# An antibody Fv against a lactose/cellobiose PTS transporter subunit IIB

The starting design is an antibody Fv modelled with loops from both its heavy and light chains resting on the target, subunit IIB of a lactose/cellobiose PTS transporter from Lactobacillales.

Target: MIEAEAKTATEEAVVVAEAQLDAKTEKKVIESLAKGKENINVLVLCAGAGTSAMLANALKEGAEKYDAPITADAGAYGSHYEIMSDYDVIVLAPQVNSYYDDIKKDTDNLGIKLLATKGAEYIALTRDPEKAIEYILSEV

Starting design: VH: QVQLVQSGAEVKKPGASVKVSCKAFGYNFTKGGIHWVRQAPGQGLEWVGWIHTKNGITRYAQKFQGRVTMTRDTSISTAYMELSRLRSDDTAVYYCARPGDGEGGELASWGQGTMVTVSS VL: DIQMTQSPSSVSASVGDRVTIACQASQYIDTRVNWYQQRPGKAPQLLIYAASNLHSGVPSRFSGSGSGTDFTLTINSLQPEDFATYYCQQFIKLPYTFGGGTKLEIK

Structure prediction before any mutation:
């Protein structure tokens, strides 16, 4: 009984240590990607469905949790002309990808990074703040 | 309150140019752009173009490309529209307008309009 | 360029009536349509932005609806001051384009 309890406690300690190592590794990856970078201001554009706020919120949450140099806002496509020059990166949600060529003319003129995502990829980022942060940092 | 005040009416001959001014009050002029919209007598509204006041980037409707120039002077919060090689079908009231705080694409504030009459 | 087709071109109605004005976009614009009122001799005034949002100070008898390509402005219980011309306008991409207008005549 004492040996069985000790083995069980050891197995739990290993699982906890592995989880802590994984989190520490992810923070180091983000720190490495962010090294030397100034704040990155991101605008997420979509069709105005609630999912546009979800990616911007994931980026805000990830930036706070990992001290990443990212700020993010959400907007409806079409509302961007007046504010887009304030951003370093624009992410198009899948619903508005048909407008990619139209907006690319303006983003190229302004030196803004334009990112377009596929539906499954977009949804995954909205659910994973650290992956959302890594996505932005790896693309700039 | 947001206010856009335009220069006075102009009478021009064909082939001349006109420069209309639009002075902004009551908001940060460099936040967003100024749109120009015209209306011929008895007709509907026609978008002429847009200038982003912070960076000076312009977009013009195709029919005005090559004849219209939009500029701004941020030190006096003023936008300008110059239309050259005027012809009689350029006779219209010219409005400047700015986006509101809603979605940013709505033209929430309009100048009083500047009548430009082109006659020989 | 996106064409905005507005109907009817004119309508005559009595005070207290309900009036509906239609606007159709030549392609998908989601909710990026605005509605303006223009009284004779005056600049246009914003009524509705982004299909259904009432602009500050606009009476609640005005409402907008629609998404995609088909949009509607509704005026409930017409008042004498509603005599004007109404325009829809898309704002999903430049150049902005307007409908041809609907002239509302009271009576």
């Amino acid at each position: 009984m004492i040996e069985a309890e000790a083995k069980t406690a050891t197995e739990e300690a290993v699982v906890v240590a592995e989880a802590q190592l994984d989190a520490k590794t992810e923070k180091k990856v983000i720190e490495s990607l962010a090294k030397g970078k100034e704040n990155i201001n991101v605008l997420v554009l979509c069709a105005g469905a609630g999912t546009s706020a979800m990616l911007a919120n994931a980026l805000k949450e990830g930036a706070e949790k990992y001290d990443a140099p990212i700020t993010a806002d959400a907007g409806a496509y079409g509302s961007h002309y007046e504010i887009m020059s304030d951003y370093d990166v624009i992410v198009l949600a899948p619903q508005v990808n048909s407008y990619y060529d139209d907006i690319k003319k303006d983003t190229d003129n302004l030196g803004i990074k334009l990112l377009a995502t596929k539906g499954a990829e977009y949804i995954a980022l909205t659910r994973d703040p650290e992956k959302a942060i890594e996505y932005i940092l790896s693309e700039v | 309150q947001v206010q856009l005040v335009q220069s006075g009416a102009e009478v021009k001959k064909p082939g001349a140019s006109v420069k209309v001014s639009c002075k902004a009050f009551g908001y940060n002029f460099t936040k967003g752009g100024i749109h120009w919209v015209r209306q011929a007598p008895g007709q509907g509204l026609e978008w002429v173009g847009w200038i982003h006041t912070k960076n000076g980037i312009t977009r013009y409707a195709q029919k005005f490309q090559g004849r219209v120039t939009m500029t701004r002077d941020t030190s006096i919060s003023t936008a300008y529209m110059e239309l050259s090689r005027l012809r009689s079908d350029d006779t219209a009231v010219y409005y400047c307008a700015r986006p509101g705080d809603g979605e940013g694409g709505e033209l929430a504030s309009w100048g009083q309009g500047t009548m430009v009459t082109v006659s020989s | 360029d996106i064409q905005m087709t507005q109907s009817p071109s004119s309508v005559s109605a009595s005070v207290g009536d309900r009036v509906t004005i239609a606007c159709q976009a030549s392609q998908y614009i989601d909710t990026r349509v605005n509605w303006y009122q223009q009284r004779p001799g005056k600049a246009p005034q914003l009524l509705i932005y982004a299909a259904s949002n009432l602009h500050s100070g606009v009476p609640s008898r005005f409402s907008g609806s629609g998404s995609g390509t088909d949009f509607t402005l509704t005026i409930n219980s017409l008042q004498p001051e509603d005599f004007a011309t109404y325009y829809c306008q898309q704002f999903i991409k430049l150049p902005y384009t307007f409908g041809g207008g609907t002239k509302l005549e009271i009576k």

Numbering is sequential along each chain rather than following an antibody scheme. Every structure and every change in binding here is predicted, not measured.

Heavy G33, H35, W50, H52 and P99 gather around target E82, while heavy K54 and R59 form salt bridges with target D86 and D106, respectively. The light chain covers the target loops bearing A47, Y77 and Y81 and reaches the helical residues Y99 and D102. Each new design is built on the best so far, the incumbent, and compared with it.

## Heavy CDR-H2 and light CDR-L1

Against the target, the design with heavy R59H/light I29W is predicted to perform worse than the incumbent. Heavy 59 trades its salt bridge with target D106 for a hydrogen bond. Light 29, previously without a lasting contact, now lies against target A47, V96 and Y99, but its neighbours light Y28 and D30 lose their holds on Y99 and A47. Either the lost charge pairing or a crowded light loop could be responsible.

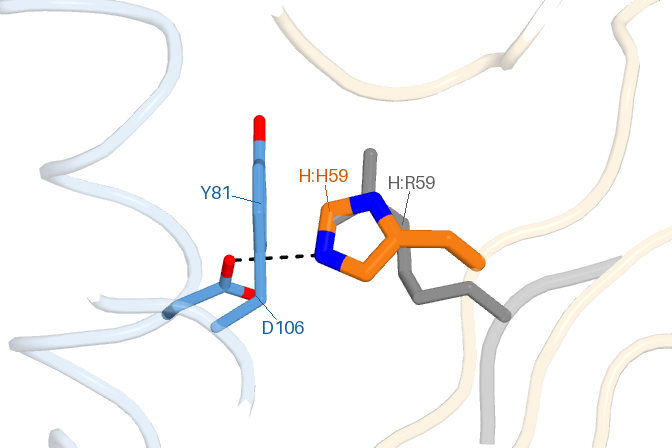
Heavy R59H beside target Y81 and D106, with the old side chain gray, the new one orange and target residues blue. These views use one predicted model apiece and draw its polar contacts as dashes; the text follows the consensus of the predictions, so the two can differ.

## The loops around target Y77 and G78

The next design, heavy E103H/light I92F, greatly hurts computed binding. In the incumbent, heavy E103 hydrogen-bonds to target S79, and light I92 nestles against target Y77 and Y99. The variant cannot be placed reliably on the target, so there are no new contacts to help divide the blame.

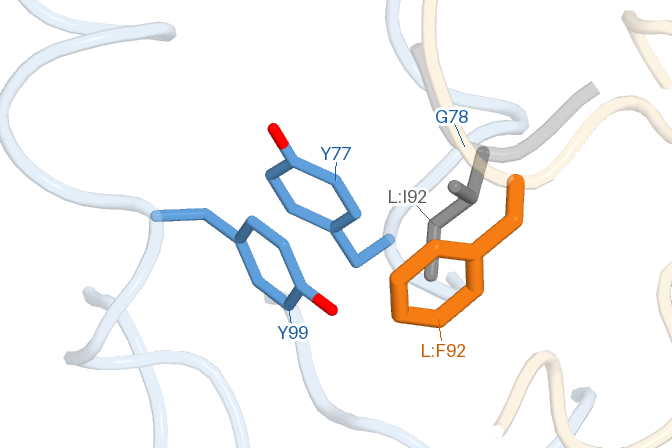
Light I92F with target Y77, G78 and Y99.

Introducing light R32H is expected to lower binding sharply. The arginine hydrogen-bonds to the backbone of target C46, A47 and Y77, whereas the histidine design has no dependable bound structure. A short ring plausibly cannot reach the same backbone atoms.

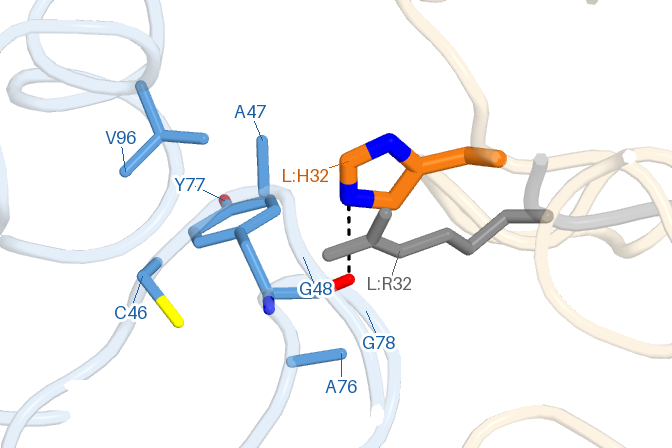
Light R32H near target C46, A47, A76 and Y77.

With light I92E, modelled binding comes out far weaker than for the incumbent. How this design sits is uncertain, but a carboxylate is probably a poor replacement for the hydrocarbon that meets target Y77 and Y99, since burying a charge is costly.

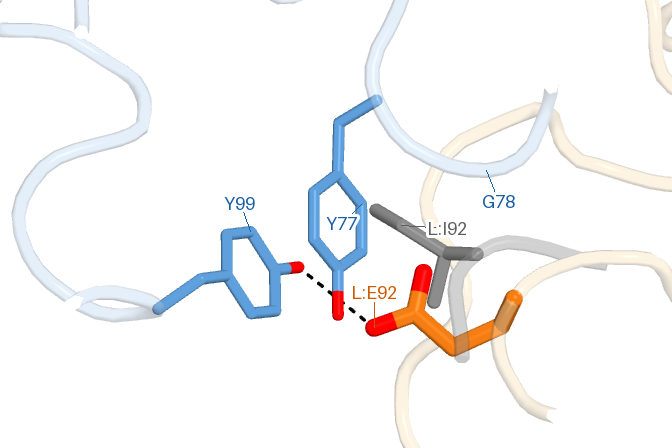
Light I92E beside target Y77, G78 and Y99.

Light R32W renders the binder much less sticky in the prediction. Again no trustworthy arrangement emerges. Tryptophan is larger than histidine but also rigid, which suggests that bulk cannot replace a flexible side chain donating hydrogen bonds to the target backbone.

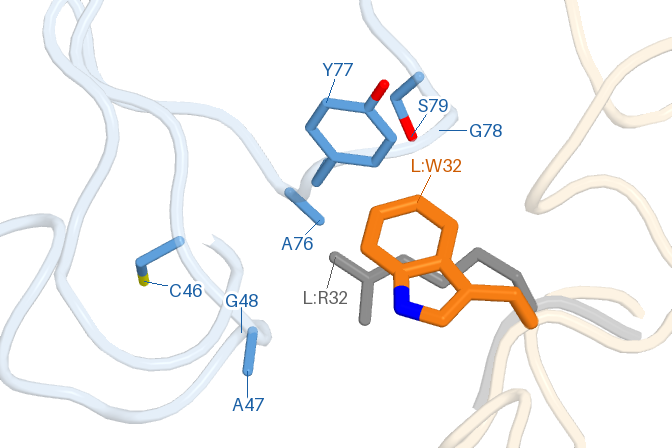
Light R32W, laid onto the earlier design's pose, near target C46, A47 and Y77.

Here is what light F91Y/L94V does: it greatly lowers predicted affinity. In the incumbent, light F91 lies against target G78, and light L94 meets target Y81 through packing and a backbone hydrogen bond. The added hydroxyl or the shorter valine might spoil that fit, but the variant's placement is too doubtful to say.

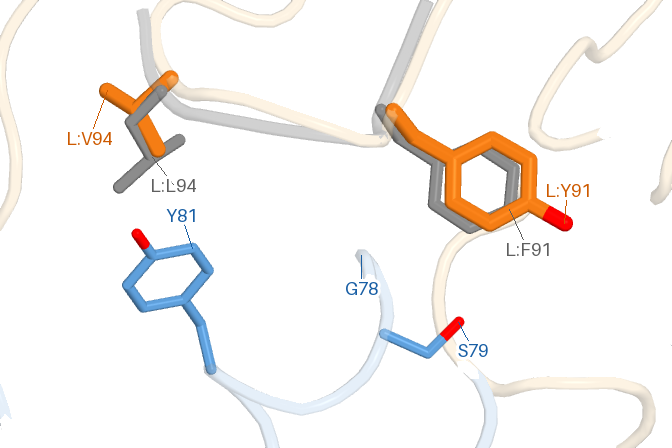
Light F91Y/L94V with target G78, S79 and Y81.

The light F91Q/I92Y design is computed to perform far worse than the incumbent. It removes the ring over target G78 and puts a larger side chain next to target Y77 and Y99. No convincing complex results, and either disturbance of the nonpolar packing could be the cause.

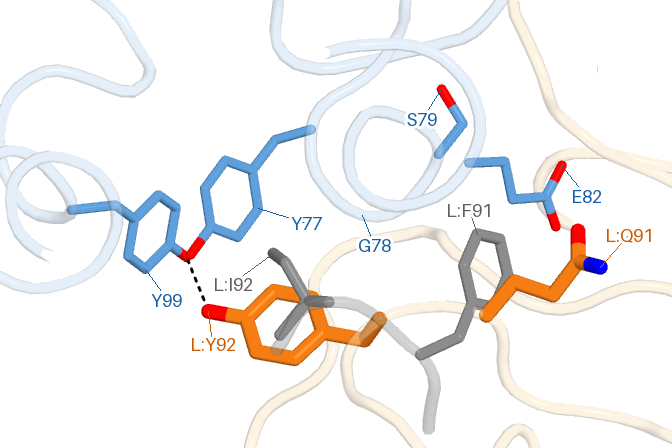
Light F91Q/I92Y near target Y77, G78, E82 and Y99.

Evaluated together, light I92S/K93F badly hurts modelled binding. Serine offers target Y77 and Y99 little nonpolar surface, and phenylalanine cannot keep the salt bridge from light K93 to target D102. Both losses are inferred from chemistry, as this design has no reliable bound geometry.

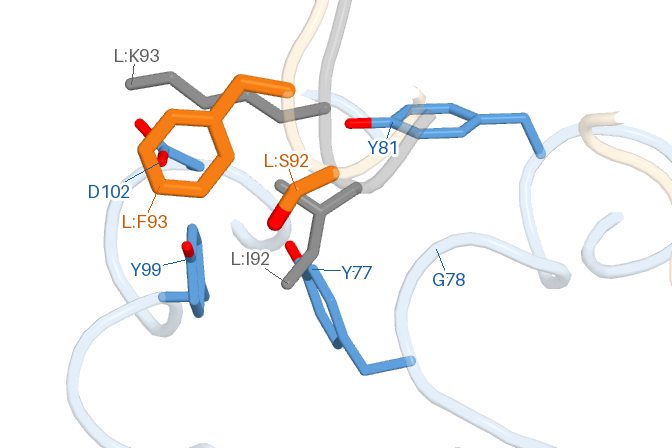
Light I92S/K93F, laid onto the earlier design's pose, with target Y77, Y99 and D102.

## The contacts with target E82 and the A47 loop

Introducing heavy G32R/light R32Q is predicted to raise binding, and this design becomes the incumbent. Heavy 32, which only grazed target E82, now rests against it. The glutamine at light 32 keeps hydrogen bonds to the backbone of target C46 and Y77, consistent with a need for a flexible donor rather than a charge. Light Y96 gains a hydrogen bond to the backbone of target G78, while light L94 loses its bond to target Y81 and heavy I57 leaves target L110. Neither substitution is tested alone, so neither can claim the gain.

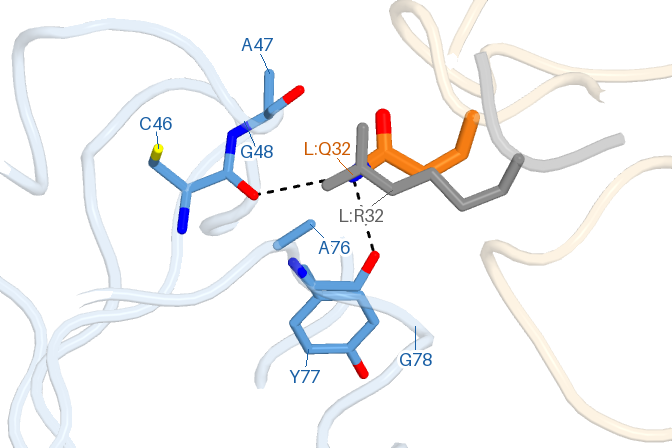
Light R32Q among target C46, A47, Y77 and G78.

With light Q32R/I92L, computed binding comes out far weaker than for the new incumbent. The restored arginine recovers its original hydrogen bonds, but leucine only brushes target Y77, G78 and Y99. Light Y28, D30 and F91 also lose contacts. The loosened packing suggests that isoleucine's shape matters, although the reversion may contribute too.

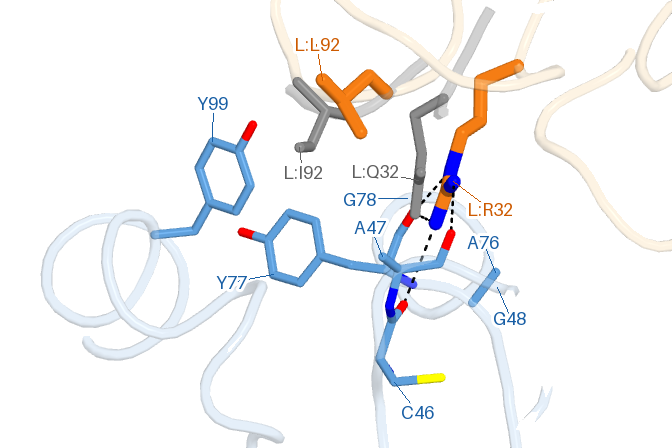
Light Q32R/I92L with target C46, A47, Y77 and Y99.

## Heavy CDR-H2 and CDR-H3

Heavy R59P makes the binder less sticky in the model. The salt bridge to target D106 disappears with no lasting contact in its place, and heavy R32 stops packing against target E82. Histidine and proline at heavy 59 both forfeit the salt bridge, which points to a useful charge pair, though proline may also strain the backbone.

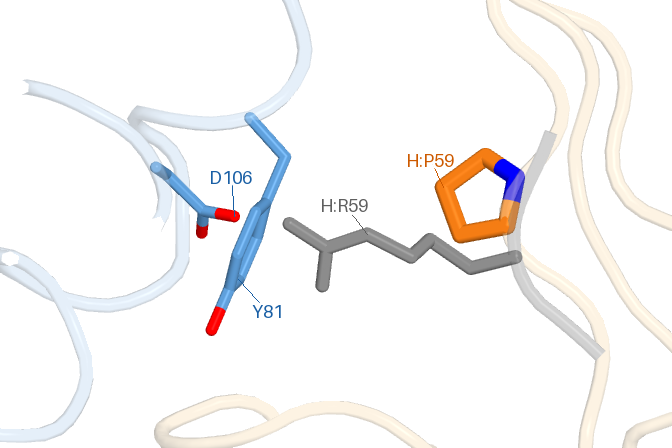
Heavy R59P beside target Y81 and D106.

As for heavy N55Q/G105H, it lowers predicted affinity steeply. Heavy 55 skims target S85 before and after. Heavy 105 goes from a glancing contact to packing against target S79, while light Q32 loses its hydrogen bond to the backbone of target C46. The histidine may nudge the interface, but these modest changes do not fully explain so large a drop.

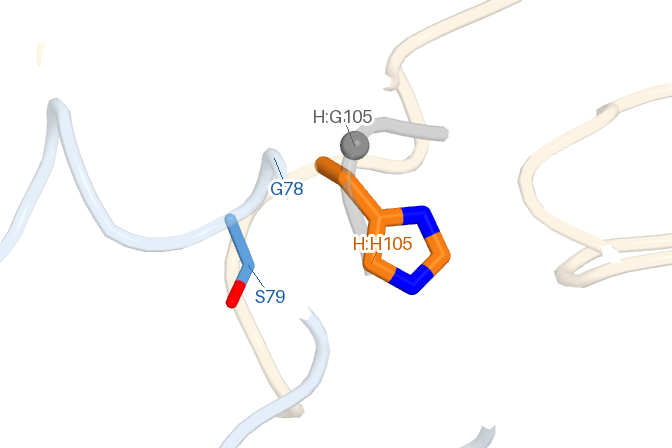
Heavy G105H with target G78 and S79.

## The surfaces at target Y99 and S79

Light I92F, now on its own, is predicted to perform far worse than the incumbent. Isoleucine's fit against target Y77 and Y99 gives way to a complex that cannot be modelled with confidence. Being hydrophobic appears insufficient here, and size and branching probably matter as well.

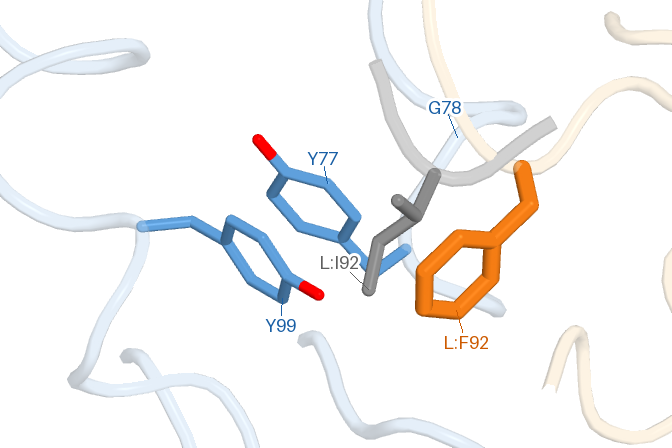
Light I92F next to target Y77, G78 and Y99.

The light D30L substitution greatly helps computed binding, and this design becomes the incumbent. Aspartate lay against target A47, whereas leucine spans both A47 and Y99. A methyl group and an aromatic ring plausibly favor a nonpolar neighbour over a charged one. The heavy chain adjusts too: its H52 and N55 gain hydrogen bonds to target D86 and S85, respectively, while its R32, W50 and H52 give up some contacts with target E82.

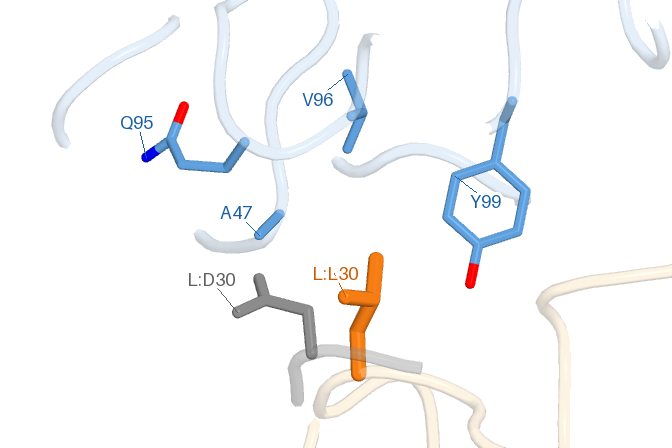
Light D30L with target A47, Q95, V96 and Y99.

Introducing heavy G105A is expected to leave binding about the same, so the incumbent stays. Alanine rests against target S79, which glycine scarcely reached. There seems to be room for a methyl group, but the added contact brings no evident benefit.

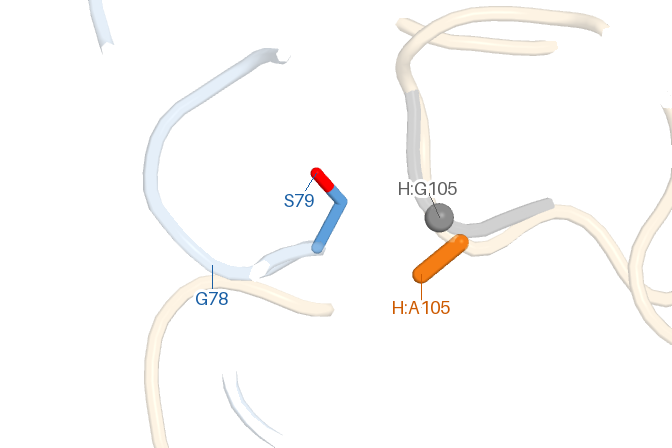
Heavy G105A beside target G78 and S79.

## The whole interface

The best design overall carries heavy G32R and light D30L/R32Q. It is predicted to bind far better than the start, with a confidently modelled interface.

Final design: VH: QVQLVQSGAEVKKPGASVKVSCKAFGYNFTKRGIHWVRQAPGQGLEWVGWIHTKNGITRYAQKFQGRVTMTRDTSISTAYMELSRLRSDDTAVYYCARPGDGEGGELASWGQGTMVTVSS VL: DIQMTQSPSSVSASVGDRVTIACQASQYILTQVNWYQQRPGKAPQLLIYAASNLHSGVPSRFSGSGSGTDFTLTINSLQPEDFATYYCQQFIKLPYTFGGGTKLEIK

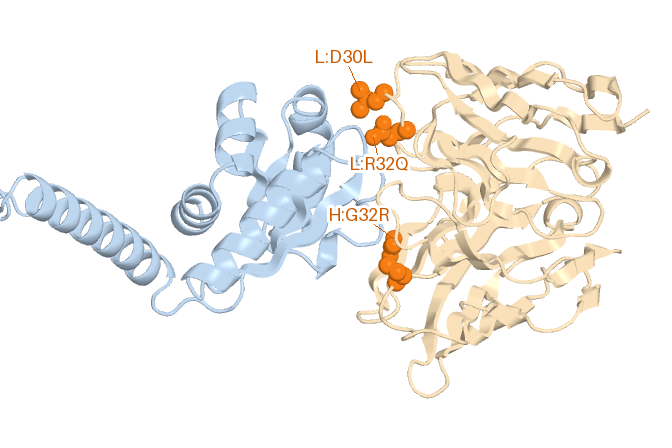
The final complex, with the target pale blue, the binder pale orange and the side chains of heavy G32R and light D30L/R32Q as orange spheres.

The predictions favor well-fitted aliphatic side chains against target A47, Y77 and Y99: leucine at light 30 and isoleucine at light 92. At light 32 they favor a flexible hydrogen-bond donor for the target backbone, glutamine in the best design. Light F91 and L94 extend the packing over target G78 and Y81, although neither is tested alone.

The target's acidic residues take positive partners. In the final model, heavy R32 pairs with target E82, heavy R59 with target D106, and light K93 with target D102, with heavy R59 the only one supported by a single substitution. Heavy 105 accepts glycine or alanine.

The predictions argue against rings at light 32, a charged or aromatic side chain at light 92, and removing the positive charge at heavy 59. Even leucine at light 92 deserves caution, since this surface appears to select for shape as well as chemistry.